Side-chain changes in a minibinder against acyl-CoA thioesterase

Target, acyl-CoA thioesterase: MYWEDPPKDREAAVRTLAMPKDTNGLGDIFGGWIMSHADVAGAILAYRRAAGRVVTVAVNDVKFLRPVFVGDVVSFYCDVAKVGNSSITVEITIFSERNDGGVARHVRVATASITYVHIDLDGRPRPVPQGEDQKRPRKDPDGRPS

Starting binder: MEEYDFKIRLPNGAKISARFRFSDDGILSLNLKFDPGLTFQEVLDALKDYAEKNGLSKRTHFRDFFS

The two are predicted to dock like this:
Amino acid sequence: MYWEDPPKDREAAVRTLAMPKDTNGLGDIFGGWIMSHADVAGAILAYRRAAGRVVTVAVNDVKFLRPVFVGDVVSFYCDVAKVGNSSITVEITIFSERNDGGVARHVRVATASITYVHIDLDGRPRPVPQGEDQKRPRKDPDGRPS
Amino acid sequence: MEEYDFKIRLPNGAKISARFRFSDDGILSLNLKFDPGLTFQEVLDALKDYAEKNGLSKRTHFRDFFS
Repeated sequence: MYWEDPPKDREAAVRTLAMPKDTNGLGDIFGGWIMSHADVAGAILAYRRAAGRVVTVAVNDVKFLRPVFVGDVVSFYCDVAKVGNSSITVEITIFSERNDGGVARHVRVATASITYVHIDLDGRPRPVPQGEDQKRPRKDPDGRPS
Repeated sequence: MEEYDFKIRLPNGAKISARFRFSDDGILSLNLKFDPGLTFQEVLDALKDYAEKNGLSKRTHFRDFFS
């Protein structure tokens, strides 16, 4: 078993319990469940950064590293990785907490990168407020929503 | 390693583009792009339906993702 502690300098954006109803019929939590919670977790950071409504437009890379089991407490840690003209990309690291001999231990189960777009009431892209997380040089994104 | 590219047009005209990658060590990589009017759950449901219609739902990594 490969134990790995989650970040200690911040709170998880989402923390939830994996329930029997979330399984794939074989006792494992299915990837769609993980993806849905990751989407919610990233959206929390994205809407705050955009100061407004956001919608999910892309999942850039998801890696499923280890299975999630019923009874795991699953935690989603998020960072704003990139801010474009109307888009926000969030990196998400996902950990399961398990009781091992009376000691809570953690394992990294997945990573994800999700892009959100700030939108107006008509669903049209709006600029994201400029901020400090645009201090580093970045590859020139198109800046366009997809 | 196997790659699958899905391009889906929903009955309402909305479009979804997905690329699944399966590595030798079992790591799933997924890229999605879709029209802003879709919810994420609608996208996941559409991918599941597409995989089933194309005989992919019983492959190990698709089964694990969608079950």

All structures and binding effects described here were computed rather than measured, and they may be mistaken.

1. The first round changed binder leucine 28 to tryptophan and leucine 44 to asparagine. Leu28, in the third strand, had rested on target Phe64, and Leu44, in the first helix, on target Gly32. Swapped into the starting design, the changes did not alter predicted binding. Trp28 kept its contact and added a backbone hydrogen bond to target Phe64, while Asn44 made no lasting contact. Their effects may have been small or offsetting. The starting design remained the parent, the best design so far.

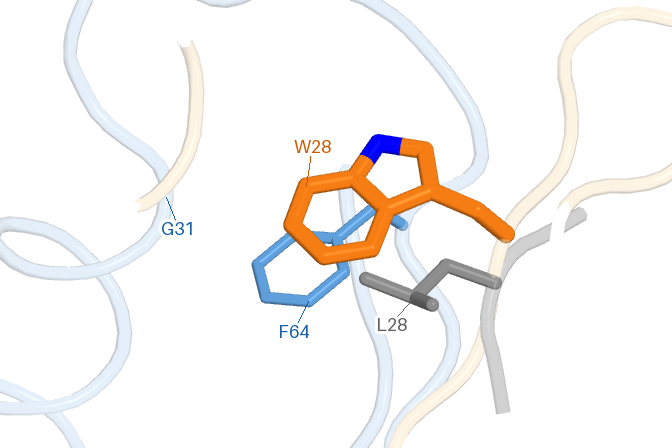
Leucine 28 to tryptophan near target Gly31 and Phe64, with the old side chain gray, the new one orange and target residues blue. Dashes in these pictures mark polar contacts in a single prediction; the description keeps to bonds found in a majority of the models.

2. Isoleucine 27 was changed to arginine and phenylalanine 65 to leucine. Ile27, in the third strand, had touched target Leu65, and Phe65, in the second helix, target Gly31, Met35 and Phe64. With both introduced, modelled binding held steady, and neither was kept. Arg27 still reached target Leu65. The new leucine lost target Met35 but formed backbone hydrogen bonds with Gly31 and Gly32, possibly compensating.

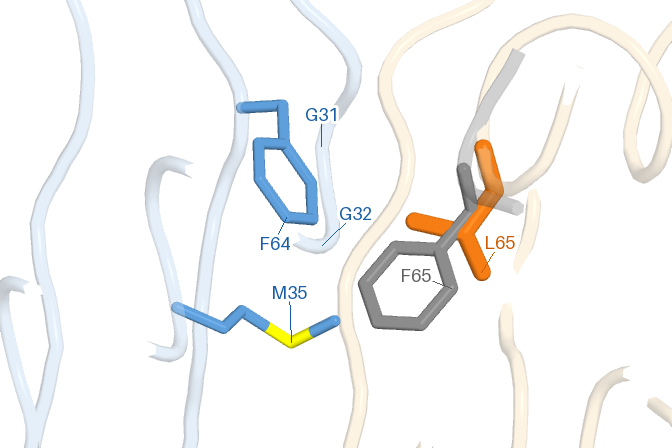
Phenylalanine 65 to leucine, with target Gly31, Gly32, Met35 and Phe64.

3. Leucine 44, which lay against target Gly32, was changed to isoleucine. This left predicted binding unchanged and was not retained. Ile44 only grazed target Met35, suggesting that the original contact contributed little.

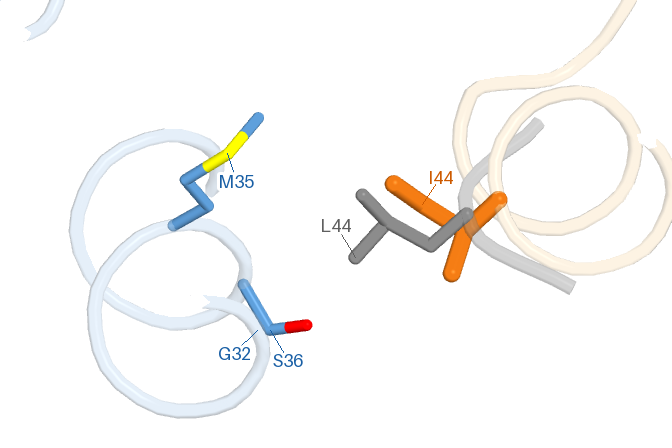
Leucine 44 to isoleucine, with target Gly32, Met35 and Ser36.

4. Phenylalanine 65, which covered target Gly31, Met35 and Phe64, was changed to histidine. Computed binding stayed put, as did the parent. His65 lay on target Phe64 and formed a backbone hydrogen bond with Gly31. Binder Phe66 took up contact with target Met35, which may have cushioned the change.

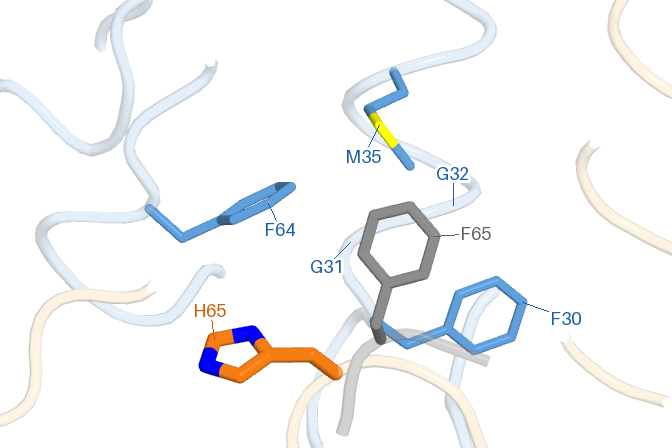
Phenylalanine 65 to histidine, with target Gly31, Met35 and Phe64.

5. Serine 29 was changed to arginine and phenylalanine 65 to isoleucine. Ser29, in the third strand, had hydrogen-bonded to target Asp61, while Phe65 touched target Gly31, Met35 and Phe64. Placed in the parent, the pair made no appreciable difference to predicted binding and was dropped. The binder shifted, with Arg29 against the like-charged target Lys63 and Ile65 just brushing target Gly31. New contact between binder Leu44 and target Met35 perhaps offset these drawbacks.

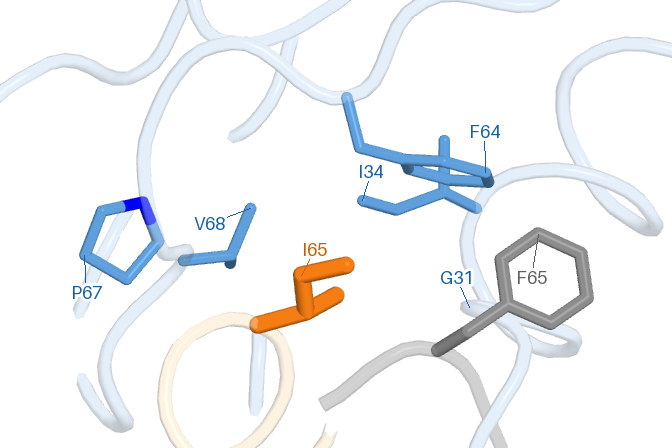
Phenylalanine 65 to isoleucine, with the old binder overlaid on the new pose near target Gly31, Ile34 and Phe64.

6. Leucine 30 was changed to tyrosine. This third-strand residue had touched target Met35 and shared a backbone hydrogen bond with target Val62. When tyrosine was introduced, the prediction was looser binding, and the parent stood. The binder could not be placed reliably, so its contacts were unknown. The ring may have been too bulky beside the paired strands.

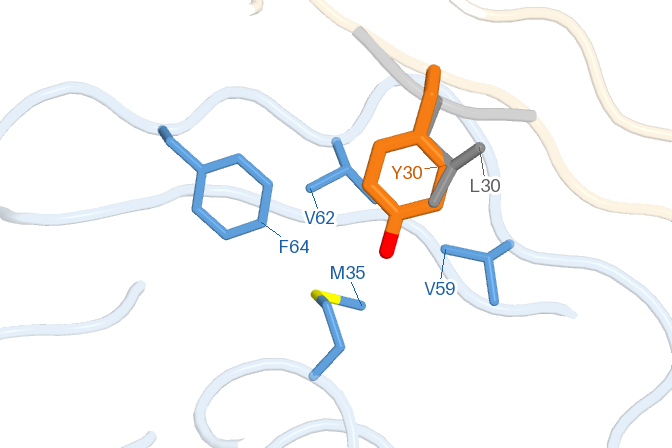
Leucine 30 to tyrosine, with target Met35, Val59, Val62 and Phe64.

7. Isoleucine 27, which leaned on target Leu65, was changed to valine. The change left expected binding as it was and was set aside. Val27 only skimmed target Lys63, Phe64 and Leu65, so close packing here appeared dispensable.

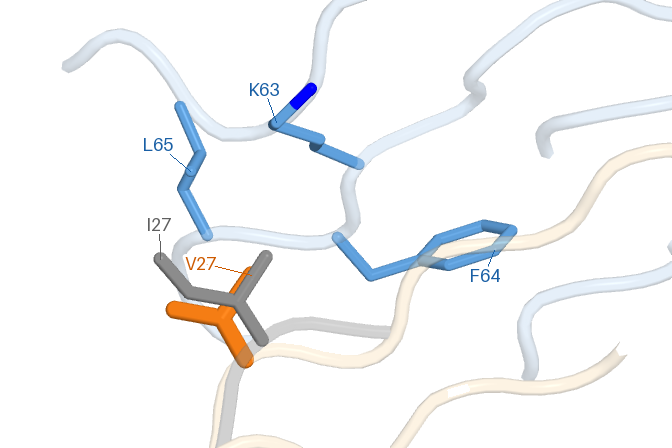
Isoleucine 27 to valine, with target Lys63, Phe64 and Leu65.

8. Aspartate 64 was changed to alanine and serine 67 to arginine. Asp64, in the second helix, had lightly touched target Asn24, Phe30 and Gly31, and the terminal Ser67 had rested on Asn24. Predicted binding stayed level, and neither change was kept. The Ala64 backbone hydrogen-bonded to target Asn24 and Arg67 lay on target Phe30, apparently an even exchange of contacts.

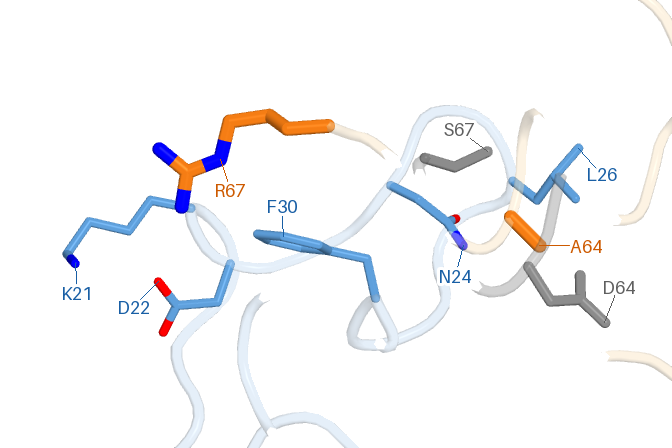
Serine 67 to arginine and aspartate 64 to alanine, with target Lys21, Asp22, Asn24 and Phe30.

9. Leucine 30, with its side chain on target Met35 and its backbone bonded to target Val62, was changed to valine. Swapped into the parent, valine boosted predicted binding, and this design became the parent. Val30 preserved both interactions. Binder Asp64 gained a hydrogen bond to target Asn24, which Ser67 left, and binder Phe65 reached target Gly32. Valine is small and favors strands, so it may have let the binder sit closer.

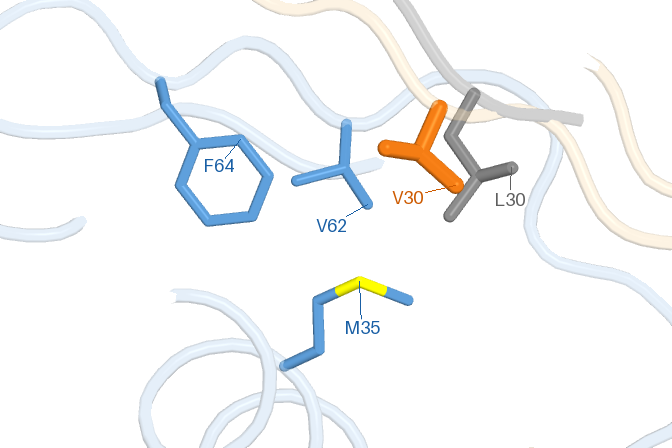
Leucine 30 to valine, with target Met35, Val62 and Phe64.

10. Leucine 32 and proline 36 were both changed to isoleucine. Leu32, in the third strand, had touched target Met35 and Val59, bonding to the latter's backbone. Pro36, in a loop, had grazed target Val55 and Val57. With both introduced, modelled binding was tighter, and the pair was carried forward. Ile32 kept both interactions with target Val59, and Ile36 settled onto target Val57. Greater strand preference or added nonpolar contact could have helped, but neither change was tested alone.

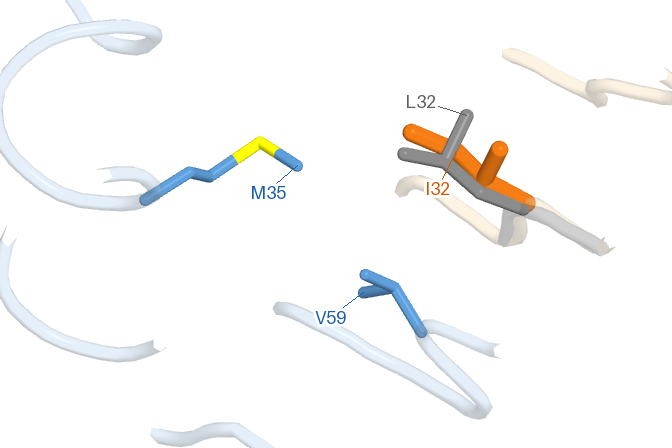
Leucine 32 to isoleucine, with target Met35 and Val59.

11. Phenylalanine 40 was changed to tyrosine and serine 67 to lysine. Phe40, in the first helix, had contacted target Met35, Ser36, Asp39 and Val59, and Ser67 now lay on target Phe30. The pair weakened predicted binding and was discarded. These contacts all persisted, and Lys67 added a hydrogen bond to the backbone of target Lys21, so contacts did not explain the loss. Crowding or burial of the tyrosine hydroxyl was one possibility.

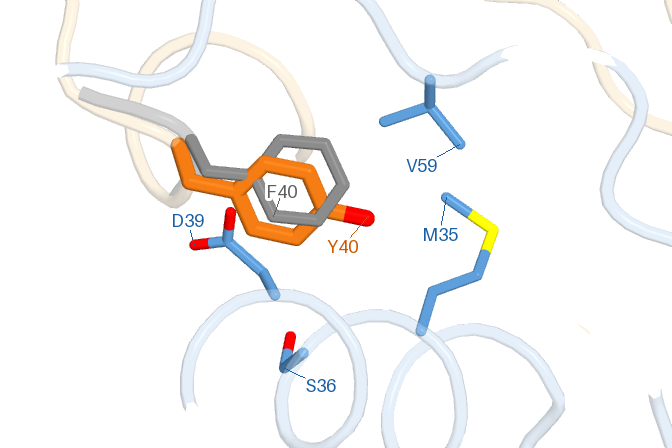
Phenylalanine 40 to tyrosine, with target Met35, Ser36, Asp39 and Val59.

12. Leucine 28 was changed to lysine and serine 29 to valine. Leu28 had held target Phe64 through packing and a backbone hydrogen bond, while Ser29 skimmed target Asp61, Val62 and Lys63. Computed binding went down sharply, and the parent was retained. Lys28 left target Phe64 for a salt bridge with Asp61, close to the like-charged Lys63. Val29 bonded to the backbones of target Asp61 and Val62, and binder Val30 lost target Met35 and Val62. The strand seemed to have slipped out of register, sacrificing nonpolar packing.

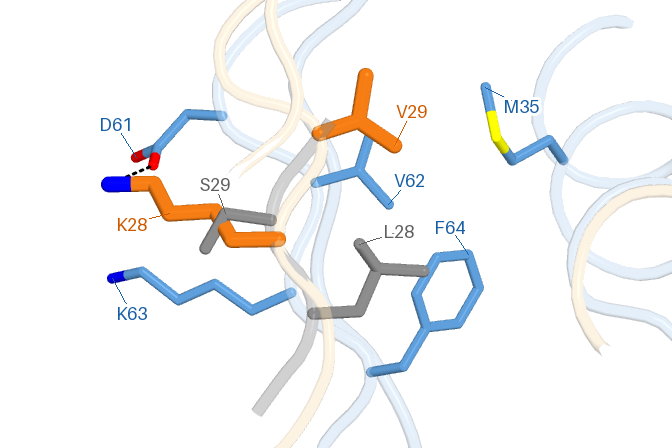
Leucine 28 to lysine and serine 29 to valine, with target Asp61, Val62, Lys63 and Phe64.

13. Isoleucine 32, which met target Val59 through both side chain and backbone, was changed to tyrosine. In the parent, this severely impaired predicted binding and was rejected. No dependable arrangement of the complex emerged. As at binder position 30, a large ring with a polar tip probably did not fit.

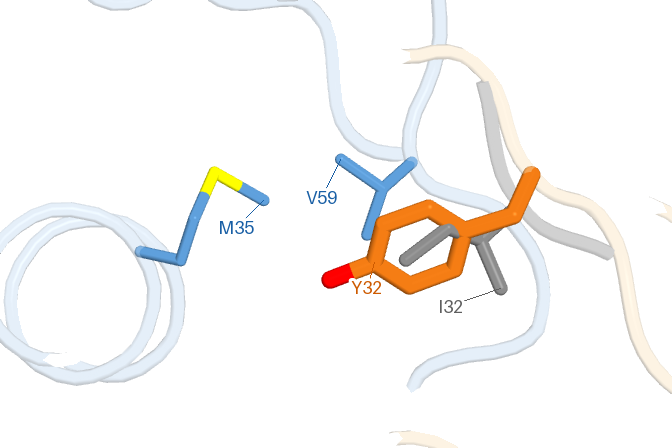
Isoleucine 32 to tyrosine, with target Met35 and Val59.

14. Asparagine 31 was changed to aspartate and phenylalanine 40 to leucine. Asn31, in the third strand, had brushed target Val59, Asn60 and Asp61, while Phe40 contacted target Met35, Ser36, Asp39 and Val59. Introducing both gave tighter predicted binding and a new parent. Leu40 kept all those contacts except Ser36. Asp31 hydrogen-bonded to the backbone of target Asp61 despite their like charges. Asp61 also gained a salt bridge with binder Arg21 and a backbone bond with binder Val30, while binder Ile32 lost its packing against target Val59. A smaller residue at 40, the added polar bonds, or both may have been responsible.

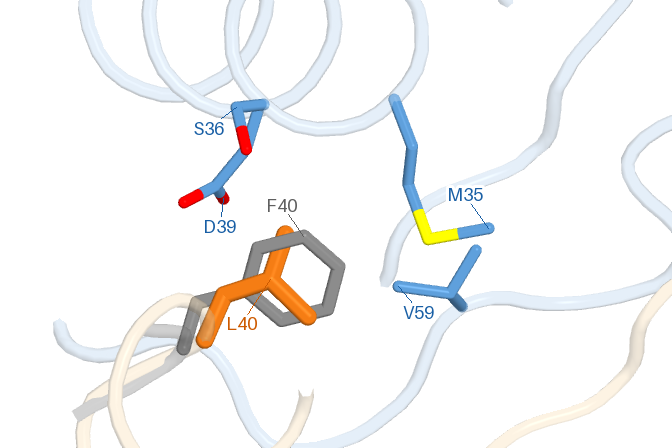
Phenylalanine 40 to leucine, with target Met35, Ser36, Asp39 and Val59.

15. Glutamine 41 was changed to aspartate and aspartate 64 to asparagine. Gln41, in the first helix, had scarcely reached target Ser36, and Asp64 had shared a backbone bond with target Gly31. The changes weakened modelled binding and were not kept. Asp41 and Asn64 gained hydrogen bonds to target Ser36 and Asn24, respectively. However, binder Arg21 lost its salt bridge and Leu28 ceded its packing on target Phe64 to Ile27, which may have outweighed the gains.

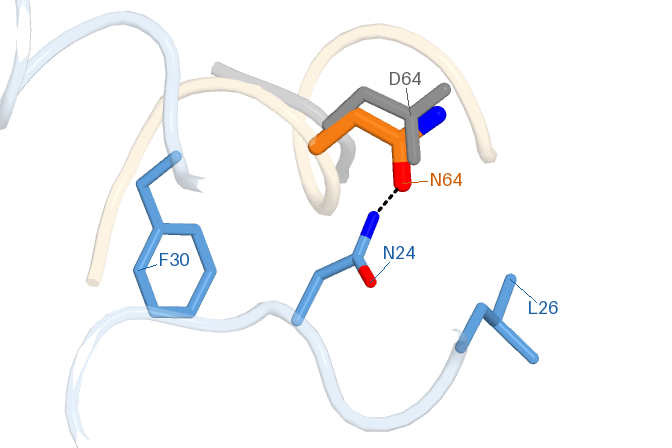
Aspartate 64 to asparagine, with target Asn24, Leu26 and Phe30.

16. Glutamate 2, a first-strand residue without stable target contact, was changed to leucine. Predicted binding stayed put, and the parent stood. Leu2 made no stable contact either, presumably lying too far from the interface.

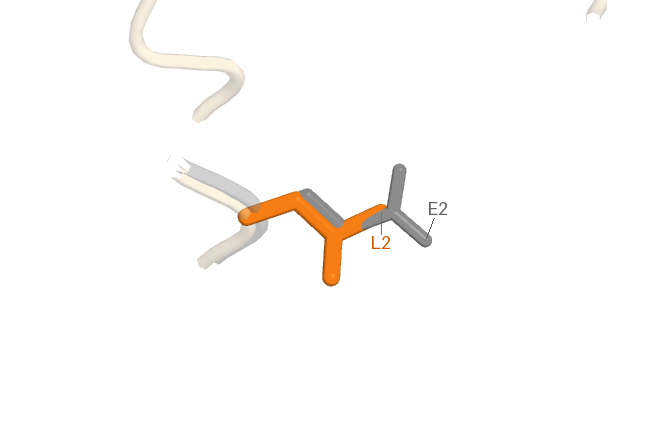
Glutamate 2 to leucine, with no target residue near enough to draw.

17. Lysine 33 was changed to glutamate and asparagine 54 to arginine. Lys33, in the third strand, had grazed target Val57 and Ala58, and Asn54, in the first helix, had no lasting contact. Swapped into the parent, the pair did not alter expected binding and was dropped. Glu33 remained marginal and Arg54 unengaged. Target Asp61 lost both its salt bridge to binder Arg21 and its closeness to the like-charged Asp31, effects that may have cancelled.

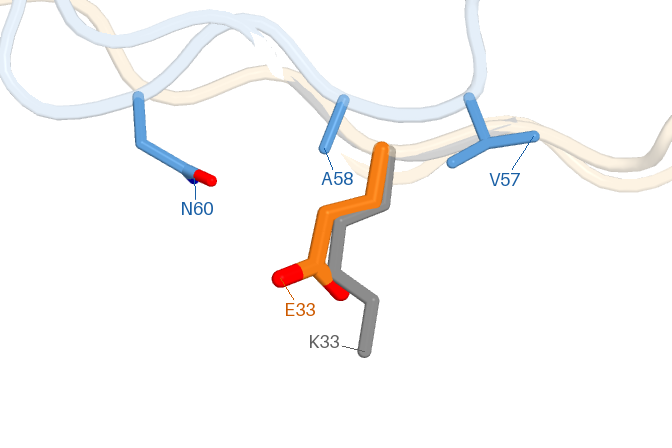
Lysine 33 to glutamate, with target Val57, Ala58 and Asn60.

18. Isoleucine 8 was changed to valine and serine 67 to glycine. Ile8, in the first strand, had no persistent contact, while Ser67 rested on target Phe30. With both introduced, predicted binding was steady, and the parent was kept. Val8 stayed unengaged and Gly67 hardly reached Phe30, suggesting that the terminal contact mattered little.

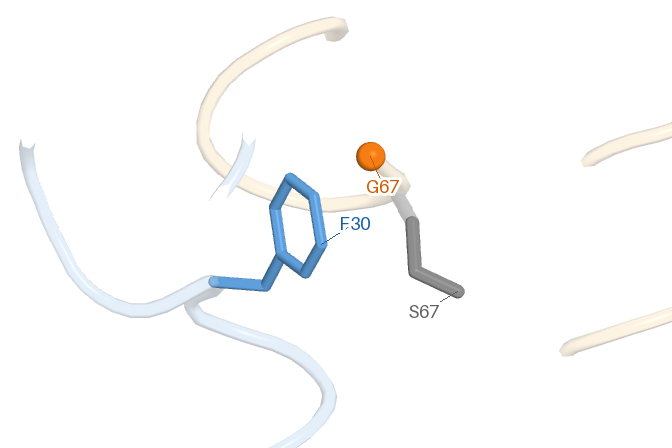
Serine 67 to glycine, with target Phe30.

The best design came from round 14 and was predicted to bind far better than the start, with a confidently modelled interface. It carried leucine 30 to valine, asparagine 31 to aspartate, leucine 32 to isoleucine, proline 36 to isoleucine and phenylalanine 40 to leucine.

Final binder: MEEYDFKIRLPNGAKISARFRFSDDGILSVDIKFDIGLTLQEVLDALKDYAEKNGLSKRTHFRDFFS

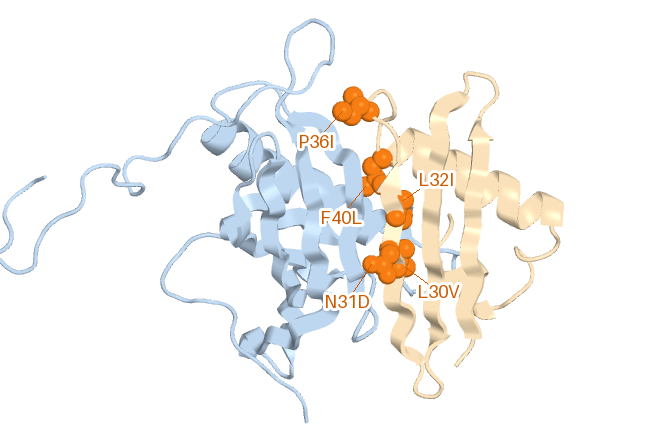
The final complex, with the target pale blue, the binder pale orange and side chains that differ from the start as orange spheres.

Overall, the predictions favored a binder strand whose backbone, at Leu28, Val30, Ile32 and Phe34, paired with the target strand from Val57 to Phe64. They favored compact, branched nonpolar side chains around target Met35, most clearly valine at binder position 30. Ile32 and Leu40 fitted that pattern but arrived in paired changes, as did the nonpolar Ile36 on target Val57 and the polar Asp31, which joined binder Arg21 at target Asp61. Binder Leu28 and Phe65 covered target Phe64, although position 65 tolerated substitution, as did 27 and 44. The predictions disfavored tyrosine at 30 or 32, and possibly at 40, along with Lys28 combined with Val29 and Asp41 combined with Asn64.